# A minibinder against an AsnC-family regulator

The surface this binder covers is an exposed β-strand edge, with a helical face beside it and a loop beyond. It belongs to an AsnC-family transcriptional regulator from Hyphomicrobiales.

Target sequence: MVSDLELRILRKLQADGRMTNAALAEAVNLSAASCHRYKQKLLQDGLISSIRAHVRPEAVHLSTLVMVGVVLDQSTQESLSEFEKAICCNELKGVLDCYLVSGEYDYILKIRVRDIEAFNRLHANHLIRLPRVSQLRTFFVLKAVRDNELLPF

Starting binder, 91 residues: SYSKEIQEKAIYYIDEFFKYLKELGAEIFPEKEGKTIYYVAHRKDPESGKEHTYILNVRKNDNGEYVEVIFDWLNGGFTDSDEAIDRLKKR

In silico complex, binder last:
């Protein structure tokens, strides 16, 4: 169960992951020692999953964003498990996210690659070979209007 | 100005998929339905015998601007383009 104090700490760190312990302690009305202990507990308990830089895709030549709807041949637990095992393979590095969804697709993939040629290779060599897949529908993202990962709490 | 950039991207995506379909050795069949053109292609993997159907969906608005570019892959072969297009619509 997350306390009100823990929520305040999480909000500050989400807004500024480089926030010093002293600045954070002052912002949430804790001693530096207490603030340090709360931060370490949040990391240890996994309430902070990671601290990372937000890298601009164009800076690392991954400007092509593609969304893919996946339809499996069967909606059984076995088919889902087989597909999920395969999609998590390291050879599929361009696949950033995979969501099991309700509706016309079984999964939605978020993919970043260098260009369409790289996507075509990923498609031909890996995506169409994924187990249980009957259809892939590819949506090329023309503009990322809002790409915000900040949680509203 | 960002509309021009979007059109350049759409044209680029369309060109790259035609190149991809031709590199696969697929025969492409255009099927017009209203303002949408479906480019249907079939391929049989010579080694596995697995059949693949590819459909590029392209739609223009009244100004001739591309407003829809969608690429579909379907596991299996179809006897004609209308059957393949119907499969997309029956999900």
């Amino acid at each position: 169960m997350v306390s009100d104090l823990e929520l305040r700490i999480l909000r500050k760190l989400q807004a500024d992951g480089r926030m010093t312990n002293a600045a954070l302690a002052e912002a949430v009305n804790l001693s530096a020692a207490s603030c340090h202990r709360y931060k370490q507990k949040l990391l240890q308990d996994g309430l902070i999953s990671s601290i990372r830089a937000h890298v601009r895709p164009e800076a690392v030549h991954l400007s092509t964003l593609v969304m893919v709807g996946v339809v499996l041949d069967q909606s059984t637990q076995e088919s889902l498990s087989e597909f999920e095992k395969a999609i998590c393979c390291n050879e599929l590095k361009g696949v950033l996210d995979c969501y099991l969804v309700s509706g016309e697709y079984d999964y939605i993939l978020k993919i970043r690659v260098r260009d369409i040629e790289a996507f075509n290779r990923l498609h031909a060599n890996h995506l169409i070979r994924l187990p249980r897949v009957s259809q892939l529908r590819t949506f090329f993202v023309l503009k990322a209007v809002r790409d915000n990962e900040l949680l509203p709490f | 100005s960002y509309s021009k950039e979007i059109q350049e991207k759409a044209i680029y995506y369309i060109d790259e998929f035609f190149k991809y379909l031709k590199e696969l050795g697929a025969e492409i069949f255009p099927e017009k339905e209203g303002k949408t053109i479906y480019y249907v292609a079939h391929r049989k993997d010579p080694e596995s015998g697995k059949e693949h159907t590819y459909i590029l969906n392209v739609r223009k608005n009244d100004n001739g601007e591309y407003v829809e570019v969608i690429f579909d892959w379907l596991n299996g072969g179809f006897t004609d383009s209308d059957e393949a297009i119907d499969r997309l619509k029956k999900r």

The binder's fourth strand pairs with the target's strand through backbone hydrogen bonds to Ser134, Leu136 and Thr138, while its first helix lies across target Ile116, Phe140 and Leu142. Each step mutates the incumbent, the best design so far. All structures and binding outcomes here are computed predictions, not measurements.

## The paired strand and the first helix

We begin with tyrosine in place of binder Trp73, which touches target His123, Ile128, Val133, Gln135 and Leu136. The mutation is predicted to be affinity-neutral and is not kept. Tyrosine lets go of Val133 and Gln135 but holds the rest, so a smaller aromatic ring seems sufficient.

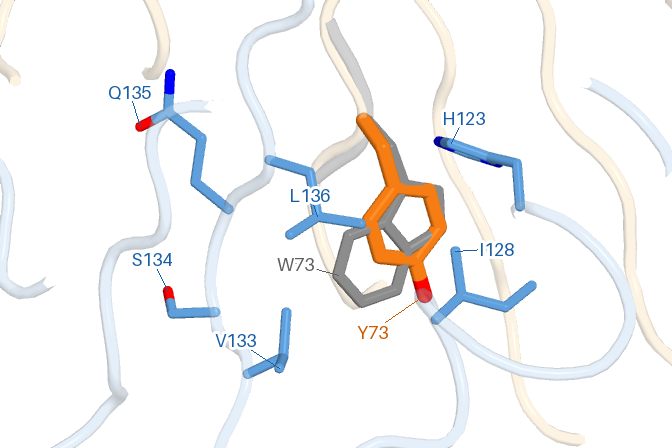
Tyrosine (orange) in place of binder Trp73 (gray), with target residues including His123, Ile128 and Leu136 in blue. The close-ups each come from a single predicted structure, whose polar contacts are dashed; the description keeps to bonds found in a majority of the models.

Next comes threonine in place of the same Trp73. This variant is modelled as a worse binder than the incumbent. Threonine keeps the backbone bond to target Leu136 and hydrogen-bonds to His123, but no longer rests against Ile128 or Leu136. Since tyrosine preserves that packing, its loss is the likely cost.

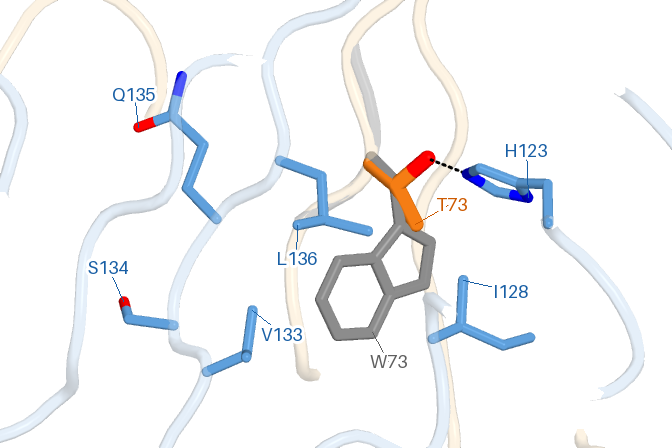
Threonine in place of binder Trp73, with target His123, Ile128 and Leu136.

With leucine in place of Glu16, a first-helix residue lying against target Ile116, the binder likely ranks alongside the incumbent. Leucine adds contact with target Glu117 and a backbone hydrogen bond to Asn120, apparently to little effect.

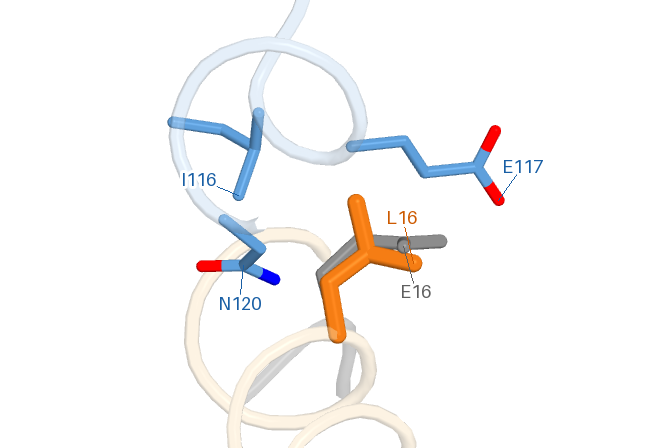
Leucine in place of binder Glu16, with target Ile116, Glu117 and Asn120.

## Around the rim

Isoleucine goes in place of binder Lys50, which hydrogen-bonds to the backbone of target Ile128. The prediction classes this as affinity-neutral. Isoleucine makes no lasting contact, suggesting that the bond is worth little, as is common where water competes.

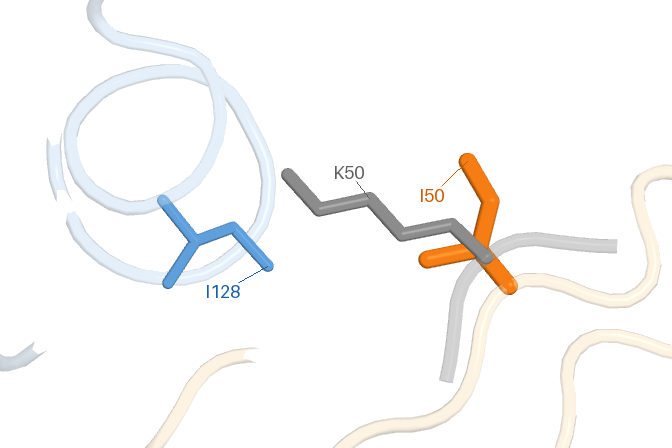
Isoleucine in place of binder Lys50, with target Ile128.

In the binder's second helix, phenylalanine replaces Leu88, which only grazes target Gln135 and Arg137. The variant is predicted to bind as well as the incumbent. The new residue leans on Arg137 and hydrogen-bonds to it through its backbone, but closer contact here seems to buy nothing.

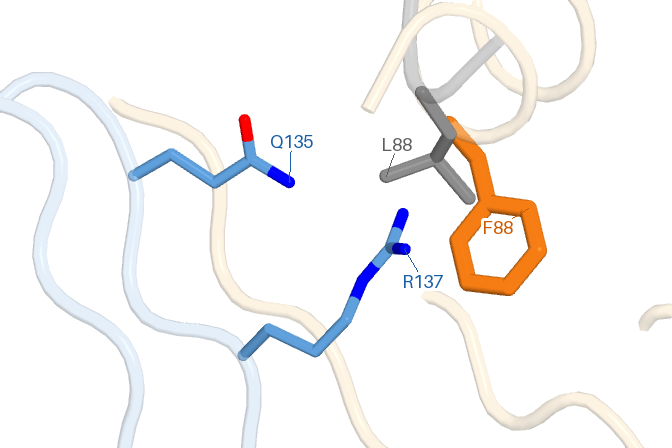
Phenylalanine in place of binder Leu88, with target Gln135 and Arg137.

Two mutations arrive together: phenylalanine in place of Tyr12, which touches target Ile116, and isoleucine in place of Leu74, which touches target Gln135. The expected rank is level with the incumbent. Position 12 loses its contact and position 74 keeps its own, so the tyrosine looks dispensable.

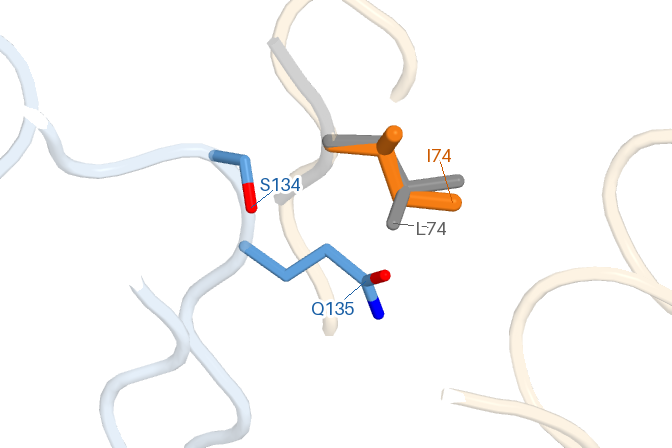
Isoleucine in place of binder Leu74, with target Ser134 and Gln135.

At the binder's C-terminus, lysine replaces Arg91, which meets target Val71 and Tyr105 and hydrogen-bonds to Gln135. The change is computed to be affinity-neutral. Lysine retains only Val71, implying that the arginine's other contacts carry little weight.

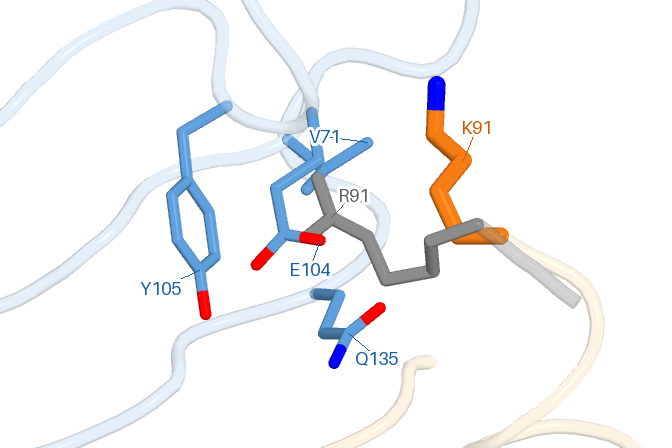
Lysine in place of binder Arg91, with target Val71, Glu104, Tyr105 and Gln135.

In a binder loop, isoleucine replaces Glu47, which has no persistent partner on the target. The variant is a better predicted binder and becomes the incumbent. Ile47 settles against target Arg129, plausibly using the aliphatic stretch of that side chain. Binder Asp45 also forms a salt bridge with Arg129 in this design, so the benefit may extend beyond one residue.

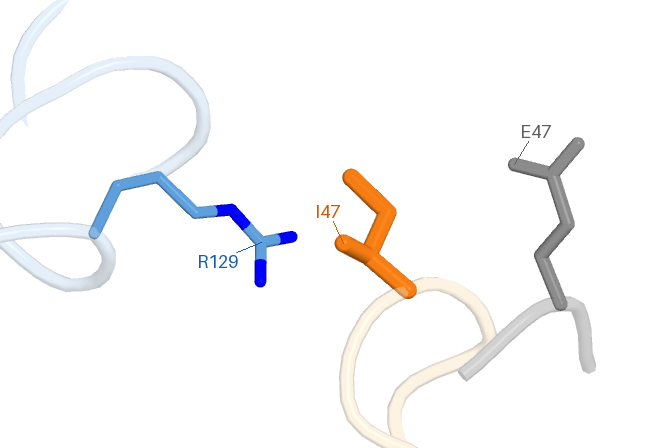
Isoleucine in place of binder Glu47 beside target Arg129, with the old binder laid onto the new pose.

## The target's arginines and their surroundings

With Ile47 carried forward, threonine goes in place of Asp72 and glutamate in place of Trp73. The aspartate forms a salt bridge with target Arg137 and a hydrogen bond with Gln135; the tryptophan covers the patch around target Ile128. The binder likely ranks far below the incumbent. Backbone pairing with Leu136 survives, but the salt bridge goes, and Glu73 lies against only His123 and Ile128. Losing an ion pair and putting charge on a largely nonpolar patch could both hurt, and this step cannot separate them.

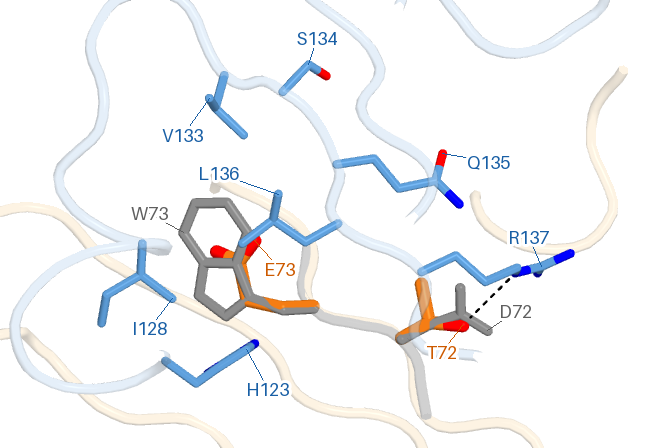
Threonine and glutamate in place of binder Asp72 and Trp73, with target His123, Ile128, Gln135 and Arg137.

Leucine then replaces binder Asn75, which touches target Ser134 and pairs with its backbone. The modelled effect is affinity-neutral. Both interactions persist, as makes sense if the main chain does most of the work here.

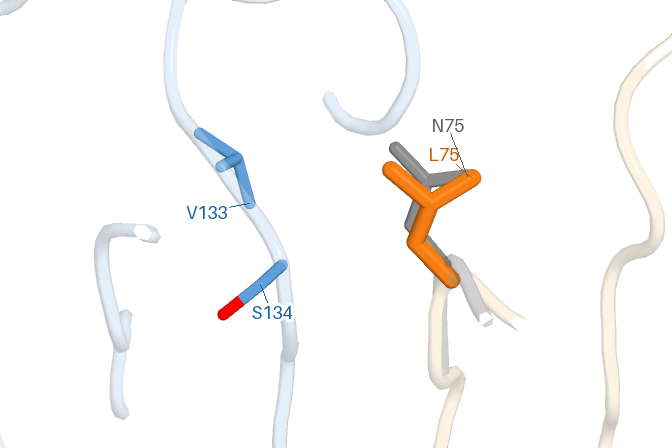
Leucine in place of binder Asn75, with target Val133 and Ser134.

Alanine in place of binder Glu16 shortens a side chain that touches target Ile116. This variant is expected to be as good a binder as the incumbent. Alanine still reaches Ile116; taken with the leucine result, that suggests neither charge nor length matters much here.

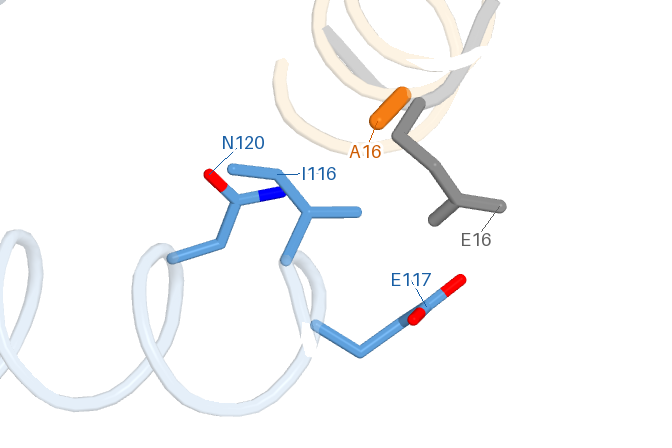
Alanine in place of binder Glu16, with target Ile116, Glu117 and Asn120.

Glutamines go in place of binder Asp45 and Asp72, the salt-bridge partners of target Arg129 and Arg137 respectively. The predicted rank falls far below the incumbent. Gln45 loses touch with the target, and Gln72 meets Arg137 without a countercharge. Binder Ile47 also leaves Arg129, and binder Tyr20 loses its hydrogen bond to target His123. Lost charge pairing is the probable cause, though each mutation's share is unknown.

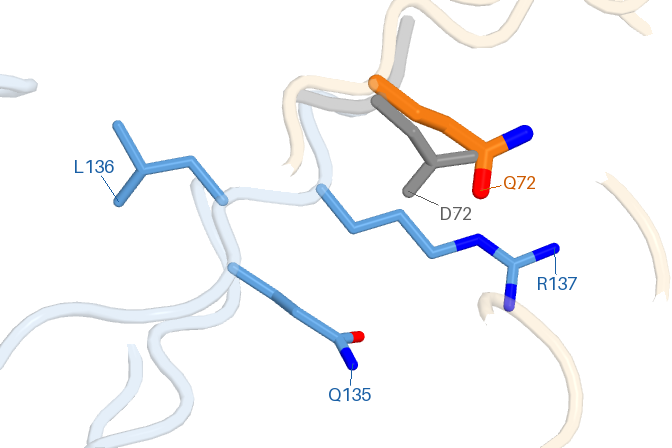
Glutamine in place of binder Asp72, with target Gln135, Leu136 and Arg137.

## From the first helix across the sheet

Now glutamine goes in place of Ala10, which just brushes target Leu142, and lysine in place of Tyr12, which rests on target Ile116. The pair is predicted to be affinity-enhancing, and both join Ile47 in the new incumbent. Gln10 lies against Leu142, Lys12 has no stable contact, and binder Glu16 and Tyr20 gain hydrogen bonds to target Asn120 and Ala124 respectively. The helix may sit more snugly, but neither mutation can be credited alone.

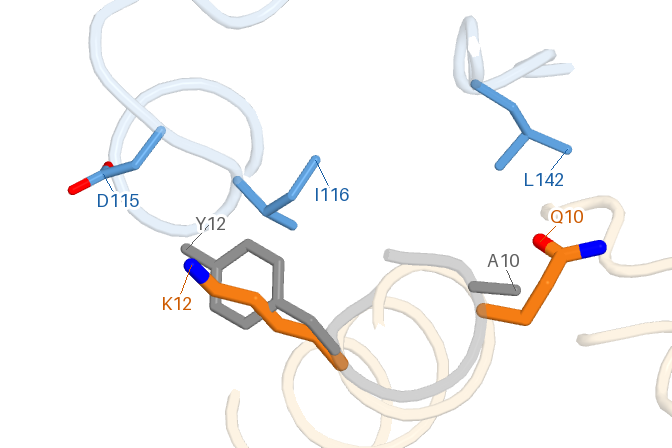
Glutamine and lysine in place of binder Ala10 and Tyr12, with target Asp115, Ile116 and Leu142.

The next step puts glycine in place of Phe17 and tyrosine in place of Trp73. Phe17 initially touches target Ile116, Phe119 and Phe140 but has no consistent contact in this incumbent, while Trp73 covers its usual patch. The variant is modelled as an equally good binder. Gly17 likewise has no partner, and tyrosine again holds target His123, Ile128 and Leu136, which probably explains the tolerance. Whether the helix would stay as stable with glycine is a separate question.

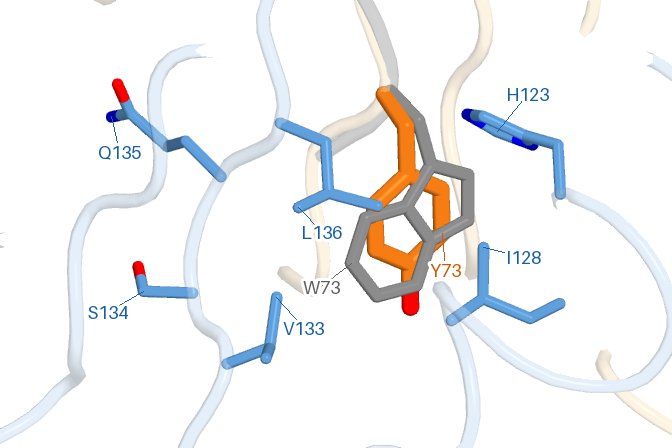
Tyrosine in place of binder Trp73, with target His123, Ile128, Val133 and Leu136.

With proline in place of Asp45, the second-strand partner of target Arg129, the binder likely ranks below the incumbent. The salt bridge disappears along with the contact between binder Ile47 and Arg129, as in the double glutamine variant. The aspartate may help hold this region together, although proline could also distort the backbone.

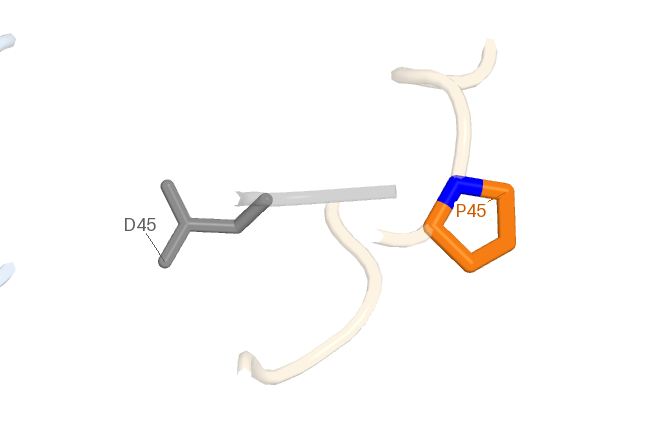
Proline in place of binder Asp45, with the old binder laid onto the new pose.

Valine in place of binder Ile70 trims a side chain lying against target Arg137. The computed verdict is affinity-neutral. Valine keeps that contact and also touches target Phe139, so either β-branched residue seems to suit the strand.

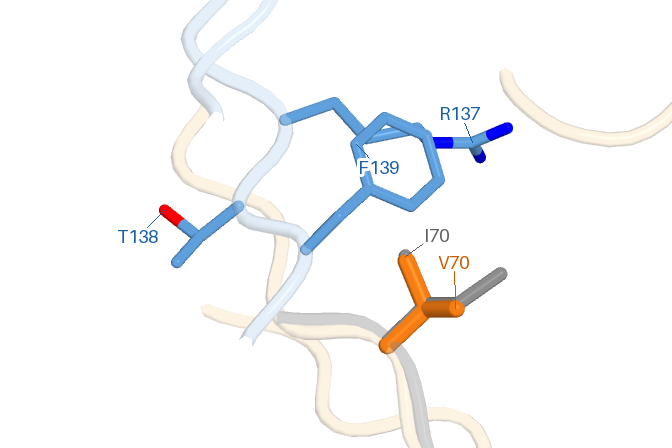
Valine in place of binder Ile70, with target Arg137, Thr138 and Phe139.

Valine goes in place of Leu74, which touches target Gln135, together with asparagine in place of Leu88, which skims Gln135 and Arg137. The variant is predicted to bind as well as the incumbent. Val74 stays on Gln135 and Asn88 hydrogen-bonds to Arg137, while binder Asp72 loses its bond to Gln135 and binder Glu23 approaches the like-charged target Glu117. These changes may cancel, or each may simply be minor.

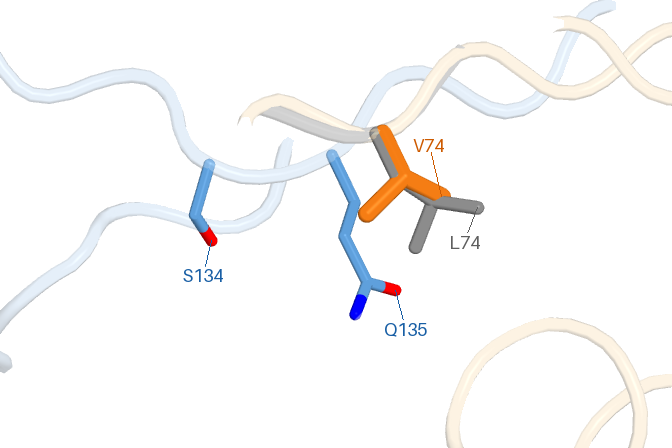
Valine in place of binder Leu74, with target Ser134 and Gln135.

## The whole interface

The best design overall has glutamine in place of Ala10, lysine in place of Tyr12 and isoleucine in place of Glu47. It is predicted to bind better than the start, and its interface is modelled with confidence.

Final binder: SYSKEIQEKQIKYIDEFFKYLKELGAEIFPEKEGKTIYYVAHRKDPISGKEHTYILNVRKNDNGEYVEVIFDWLNGGFTDSDEAIDRLKKR

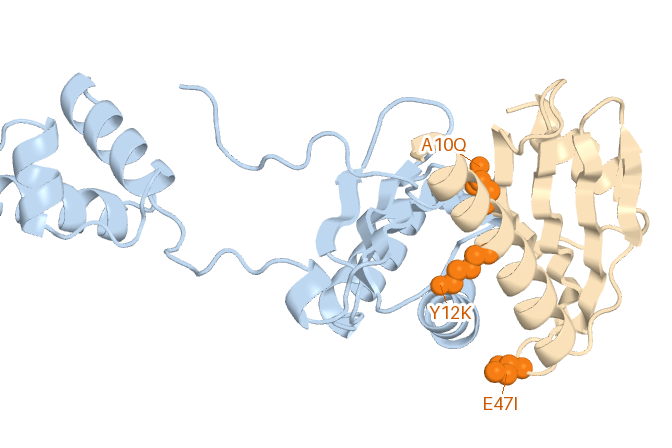
The final complex, with the target pale blue, the binder pale orange and side chains that differ from the start as orange spheres.

The predictions favor a binder that pairs with the target's strand through the backbone of positions 71, 73 and 75, and covers the neighboring surface with aromatic rings. Tryptophan or tyrosine suits binder position 73, over target His123, Ile128 and Leu136. Binder Tyr13, Tyr20 and Phe71 also sit well within the interface, though no step tests them.

They also favor aspartates at binder positions 45 and 72, facing target Arg129 and Arg137, with nonpolar isoleucine at 47. On the first helix, Gln10 and Lys12 are favored as a pair. Binder positions 16, 50, 70, 74, 75, 88 and 91 tolerate the substitutions tried, without predicted gain. What the predictions argue against is a small polar residue at 73, proline at 45 and, most strongly, neutralizing both aspartates or giving up Asp72 while putting an acid at 73.